# Nanobody designs against a Desulfobacterales Ryr domain protein

The target was a ryanodine receptor Ryr domain-containing protein from a Desulfobacterales bacterium, possibly just one domain of it. Its site combined helices and loops, with aromatic side chains set among charged ones.

Target sequence: MEISEHKIELLASKVHDAWWDEKFQQGFHAPLSCPAGEGTKFEKRCDQCHTDMYPYNELPDNIKEYDRTTVRAVLNALFS

Starting nanobody (VHH): EVQLVESGGGTVQPGGSLRLSCEVSGTTLIIKVMGWDRQAPGKQRELVATINIILRAYYADSVKGRFAISRDKDKNTVYLEMNNLKPEDTAVYYCDVEIGNPKSDIYQYSWGQGTQVTVSS

All structures and binding outcomes here were computed, and none was measured. Mutations were all on the nanobody, numbered sequentially along the chain. Each design was built on the current lead, initially the starting nanobody, and compared with it.

Design 1. The Ile54Trp + Arg56His variant was predicted to bind far less tightly than the current lead. In CDR2, Ile54 had rested against target Tyr54 and Glu58, while Arg56 had touched target Leu32 and formed a salt bridge with Glu38. No reliable pose emerged, possibly because tryptophan was too bulky or histidine too short and weakly charged.

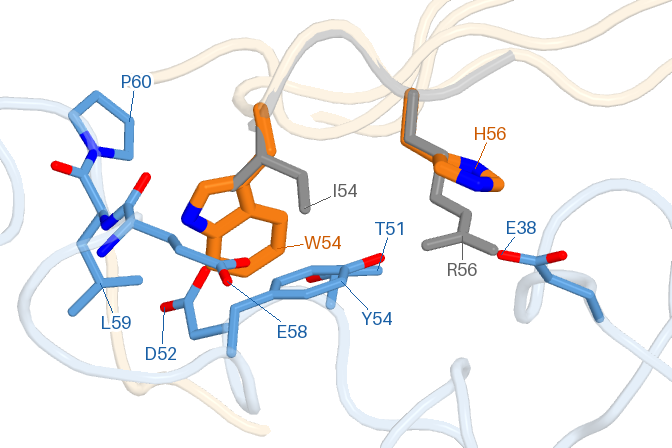
Ile54Trp + Arg56His on the earlier pose near target Glu38, Tyr54 and Glu58, with old side chains gray, new ones orange and target residues blue. Throughout, dashed lines are the polar contacts of just the one model drawn; some don't hold up in repeat predictions, and the text doesn't count them.

Design 2. With Arg56Lys + Glu98Ser + Ser104Arg, modelled binding dropped sharply. Lysine preserved the charge at 56, and Glu98 in CDR3 had only grazed the target. Ser104 had made a backbone hydrogen bond to target His50, where arginine may not have fitted, but the variant could not be placed with confidence.

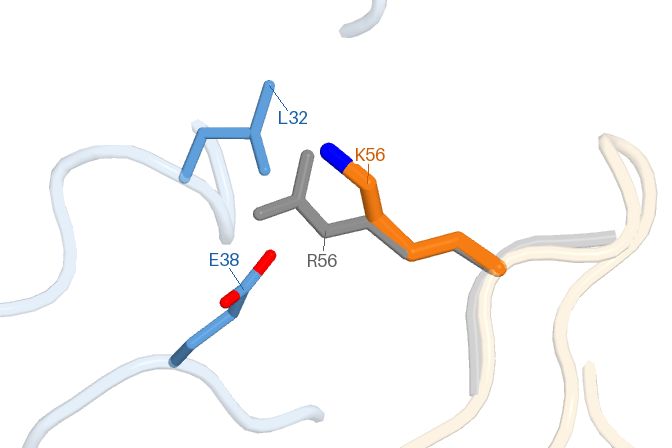
Arg56Lys on the earlier pose, with target Leu32 and Glu38.

Design 3. Predicted binding of Thr50His + Lys103Gln + Tyr109Glu was severely impaired. Lys103 in CDR3 had lain against target Trp19, hydrogen-bonded to His16 and, through a backbone contact, Asp52, and paired with Asp67. Neutral glutamine could not keep that salt bridge. Thr50 and Tyr109 had both touched target Phe42, so the lack of a dependable pose had several possible causes.

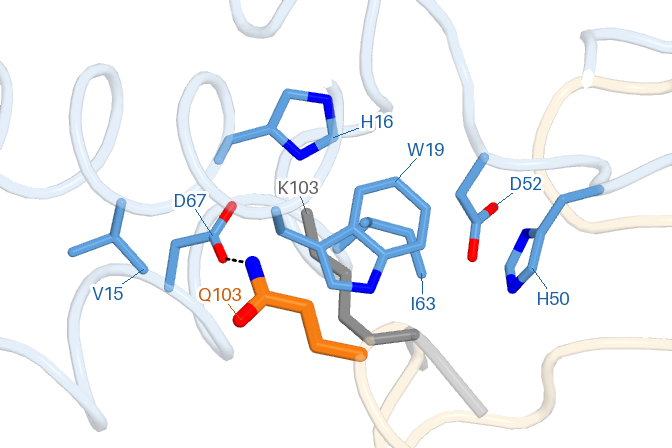
Lys103Gln with target His16, Trp19, Asp52 and Asp67.

Design 4. The Pro102Val + Tyr109His complex was predicted to be much weaker, and its pose was uncertain. Pro102 had sat against target Ile63 and Tyr66, and Tyr109 against Phe42. Proline restricts the backbone, so valine may have loosened CDR3 next to Lys103.

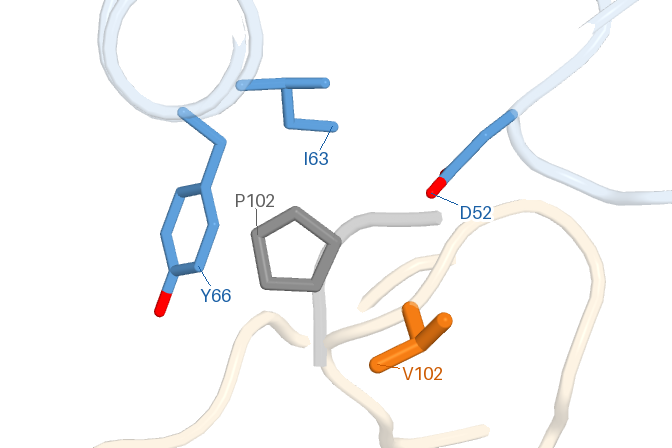
Pro102Val on the earlier pose, with target Ile63 and Tyr66.

Design 5. Val33Ile + Ile54Val + Asp105Glu made computed binding fall steeply. Val33 in CDR1 had touched target Thr40 and Phe42, and Ile54 had touched target Tyr54 and Glu58. Asp105 in CDR3 had paired with target Lys23, contacted Phe28 and hydrogen-bonded to His50. Each mutation added or removed just one carbon, yet no credible pose remained.

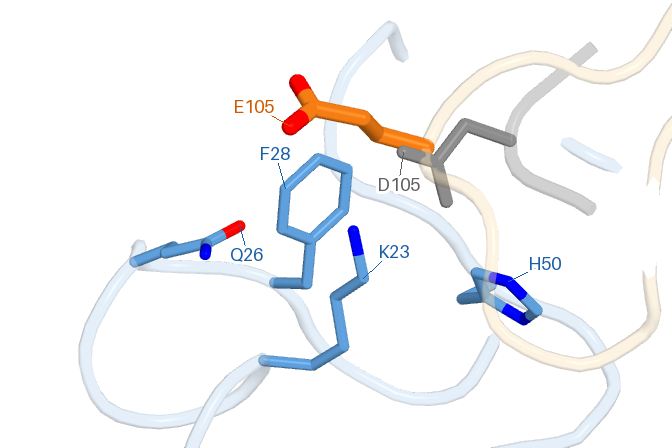
Asp105Glu with target Lys23, Phe28 and His50.

Design 6. Predicted binding improved with Tyr58Phe + Tyr109His, which became the current lead. Phe58 in CDR2 kept tyrosine's contact with target Glu38, while His109 lost the one with Phe42; neither observation explained the gain. Since His109 was tolerated here, Pro102Val was the likelier problem in design 4.

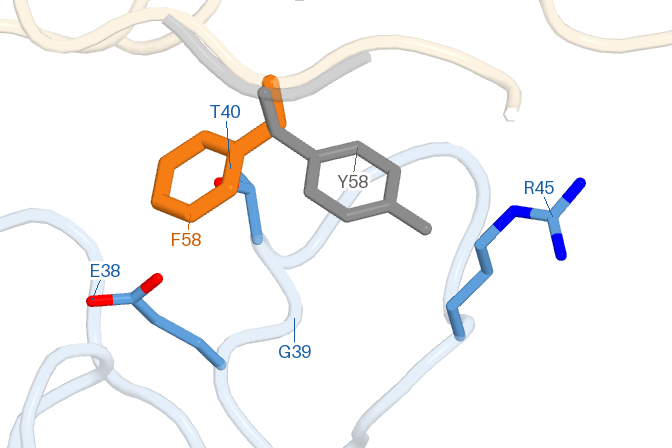
Tyr58Phe with target Glu38, Gly39 and Thr40.

Design 7. Asp96Leu + Lys103Tyr + Ser104Leu was predicted to bind less tightly than the current lead. The nanobody adopted a different pose, with CDR3 position 96 moving from target Phe42 to Phe24. Tyr103 and Leu104 merely brushed the region around target Lys14. The lysine's polar network and the serine's bond to target His50 were gone, suggesting that this loop had helped fix the pose.

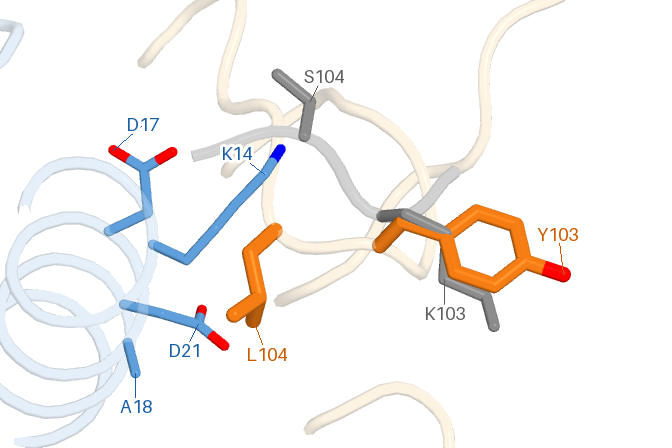
Lys103Tyr + Ser104Leu, with the old binder laid onto the new pose near target Lys14, Asp17 and Ala18.

Design 8. With Arg56Ala + Phe58Leu + Asp105Glu, binding dropped heavily in the model, leaving no trustworthy pose. Alanine removed the charge that had paired with target Glu38, leucine replaced the ring beside that same residue, and glutamate lengthened the partner of target Lys23. Any of these could have contributed.

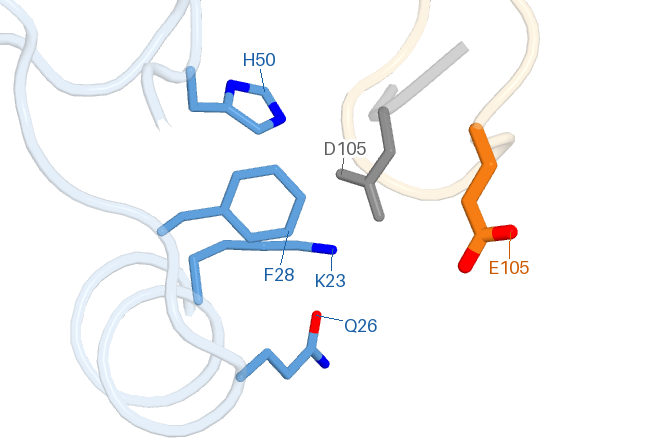
Asp105Glu on the earlier pose, with target Lys23, Phe28 and His50.

Design 9. Expected binding of Lys32Ser + Lys103Gln was badly impaired. Lys32 in CDR1 had touched target Thr51 and formed a salt bridge with Asp52, while Lys103 had formed one with target Asp67. No convincing pose was found, plausibly because both positive partners of these aspartates had gone.

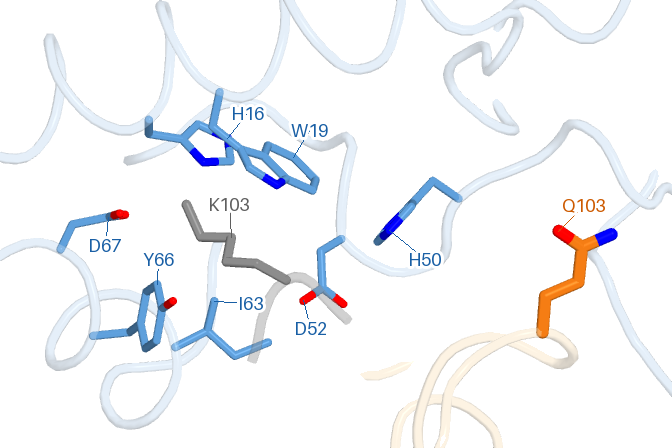
Lys103Gln on the earlier pose, with target His16, Trp19, Tyr66 and Asp67.

Design 10. The Ile99Met + Tyr107Val variant was predicted to bind more tightly and became the current lead. Both positions were in CDR3, and neither residue at 99 touched the target consistently. Tyr107 had contacted target Lys41 and hydrogen-bonded to Thr51, whereas valine only skimmed Thr51. Nanobody Thr50 also lost its packing against target Phe42, so the contacts did not account for the improvement.

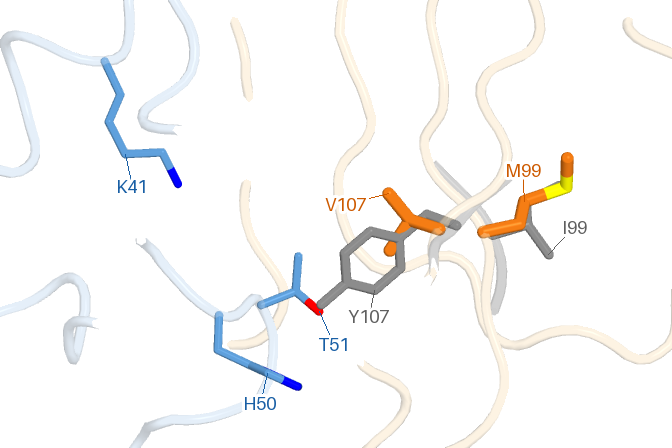
Tyr107Val + Ile99Met with target Lys41, His50 and Thr51.

Design 11. Val33Ile + Asn52Asp + Val107Leu raised modelled binding and was carried forward as the current lead. Ile33 settled against target Thr51, which valine had only just reached. Asp52 in CDR2 kept asparagine's hydrogen bond to target Tyr54, and Leu107 remained peripheral. Fuller packing at 33 may have helped, although it was not tested alone and Lys32 lost a hydrogen bond to target Thr51.

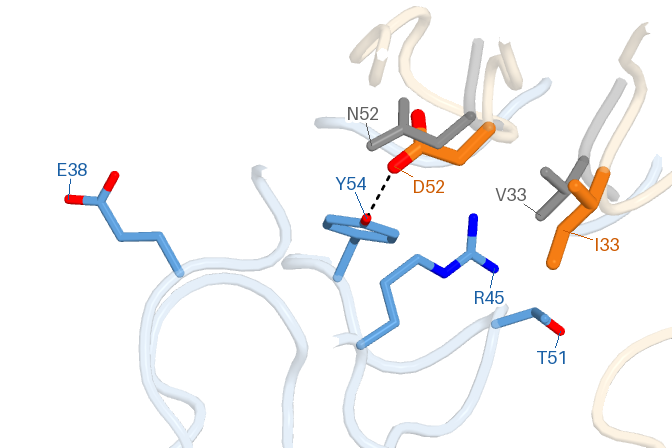
Asn52Asp + Val33Ile with target Thr51 and Tyr54.

Design 12. Predicted binding was greatly impaired by Asp52Val + Phe58Leu, and the pose shifted. Val52 touched target Tyr54 but could not hydrogen-bond through its side chain. Phe58 had by then come to lie against target Phe42, a contact that leucine did not sustain. Both the polar bond and the aromatic ring may have mattered.

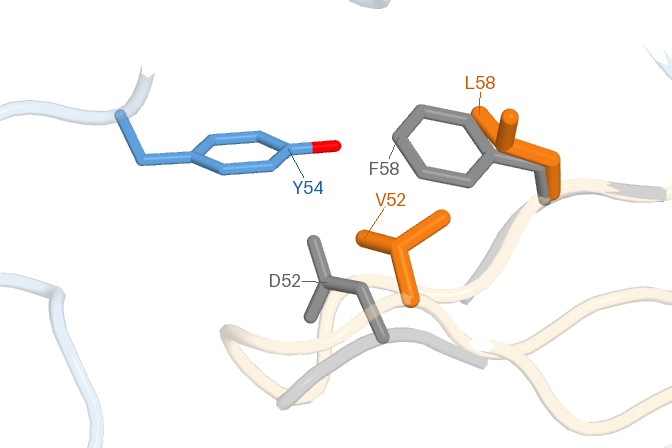
Phe58Leu + Asp52Val, with the old binder laid onto the new pose near target Tyr54.

Design 13. The Ile33Arg + Ser104Ile complex was computed to be far weaker, with no well-defined pose. Arginine put a long, charged chain where Ile33 had met target Thr51. Branched isoleucine may have crowded the backbone bond from position 104 to target His50, consistent with the other larger residues tried there.

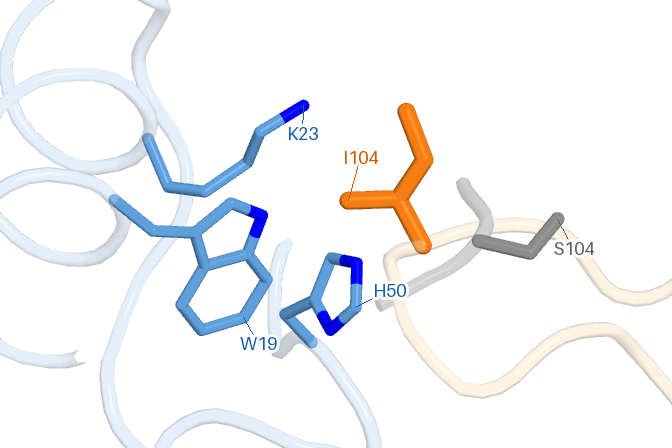
Ser104Ile on the earlier pose, with target Trp19, Lys23 and His50.

Design 14. With Thr50Val + Asp105Glu, predicted binding fell. Val50 in CDR2 made fuller contact with target Phe42 than threonine had. Glu105 retained the target Lys23 salt bridge and Phe28 contact but lost the hydrogen bond to His50. Aspartate's shorter reach probably suited both polar partners at once.

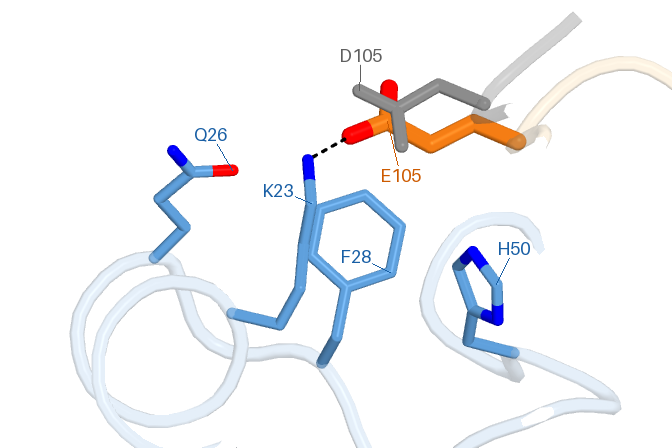
Asp105Glu with target Lys23, Phe28 and His50.

Design 15. Modelled binding of Ile33Leu + Asp105Gly was strongly impaired, and no pose could be assigned reliably. Leucine changed the shape facing target Thr51. Glycine removed the side chain that had engaged target Lys23, Phe28 and His50, which seemed the greater loss.

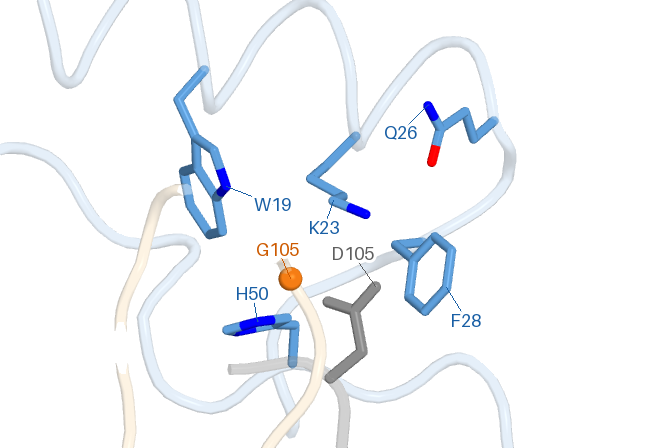
Asp105Gly on the earlier pose, with target Lys23, Phe28 and His50.

Design 16. Phe58Tyr + Tyr59His was predicted to bind about as tightly as the current lead, which was retained. The ring at 58 moved from target Phe42 to Gly39, and position 59 lost a marginal contact with Phe42. Either aromatic residue therefore appeared acceptable at 58.

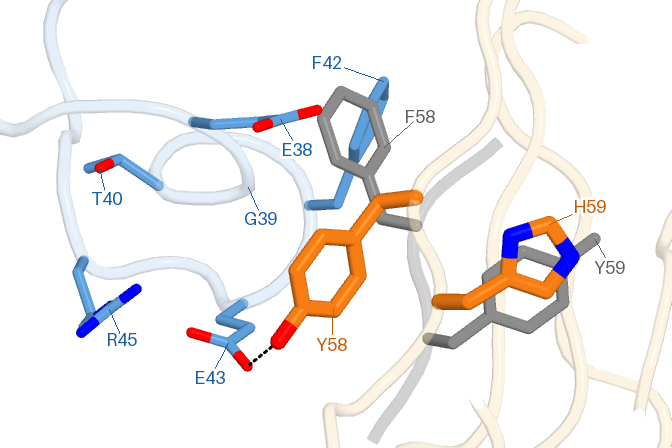
Phe58Tyr + Tyr59His with target Gly39, Phe42 and Glu43.

The best overall was design 11, carrying Val33Ile + Asn52Asp + Tyr58Phe + Ile99Met + Tyr107Leu + Tyr109His. Its predicted binding was far better than the starting nanobody's, with moderate confidence in the modelled interface.

Final sequence: EVQLVESGGGTVQPGGSLRLSCEVSGTTLIIKIMGWDRQAPGKQRELVATIDIILRAFYADSVKGRFAISRDKDKNTVYLEMNNLKPEDTAVYYCDVEMGNPKSDILQHSWGQGTQVTVSS

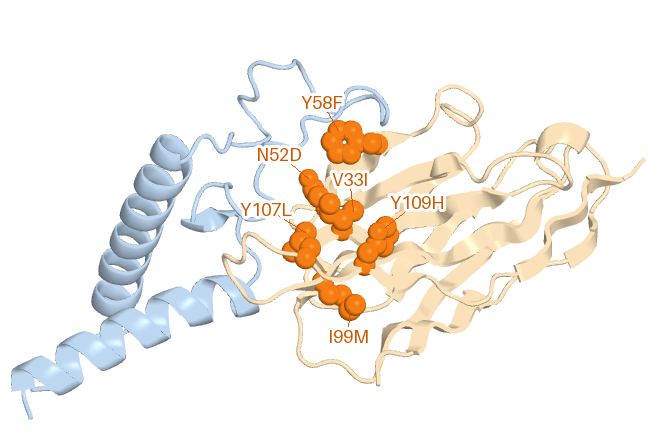
The final complex, with the target pale blue, the nanobody pale orange and side chains that differ from the start as orange spheres.

Although mutations were never tested singly, the predictions favored keeping the CDR3 tip intact. This meant Pro102 against target Tyr66, positive Lys103 reaching target His16, Trp19 and Asp67, small Ser104 beside target His50, and short, acidic Asp105 linking target Lys23 and His50.

In CDR1, they favored Lys32 opposite target Asp52 and isoleucine at 33 against target Thr51. In CDR2, they favored a hydrogen-bonding residue at 52 and isoleucines at 53 and 54 around target Tyr54, arginine at 56 by target Leu32, and an aromatic ring at 58 near target Phe42. Positions 99, 107 and 109 tolerated change. The mutations to avoid, on these predictions, were those that removed the lysine charges, enlarged position 104, lengthened or removed the Asp105 side chain, or replaced the ring at 58 with leucine.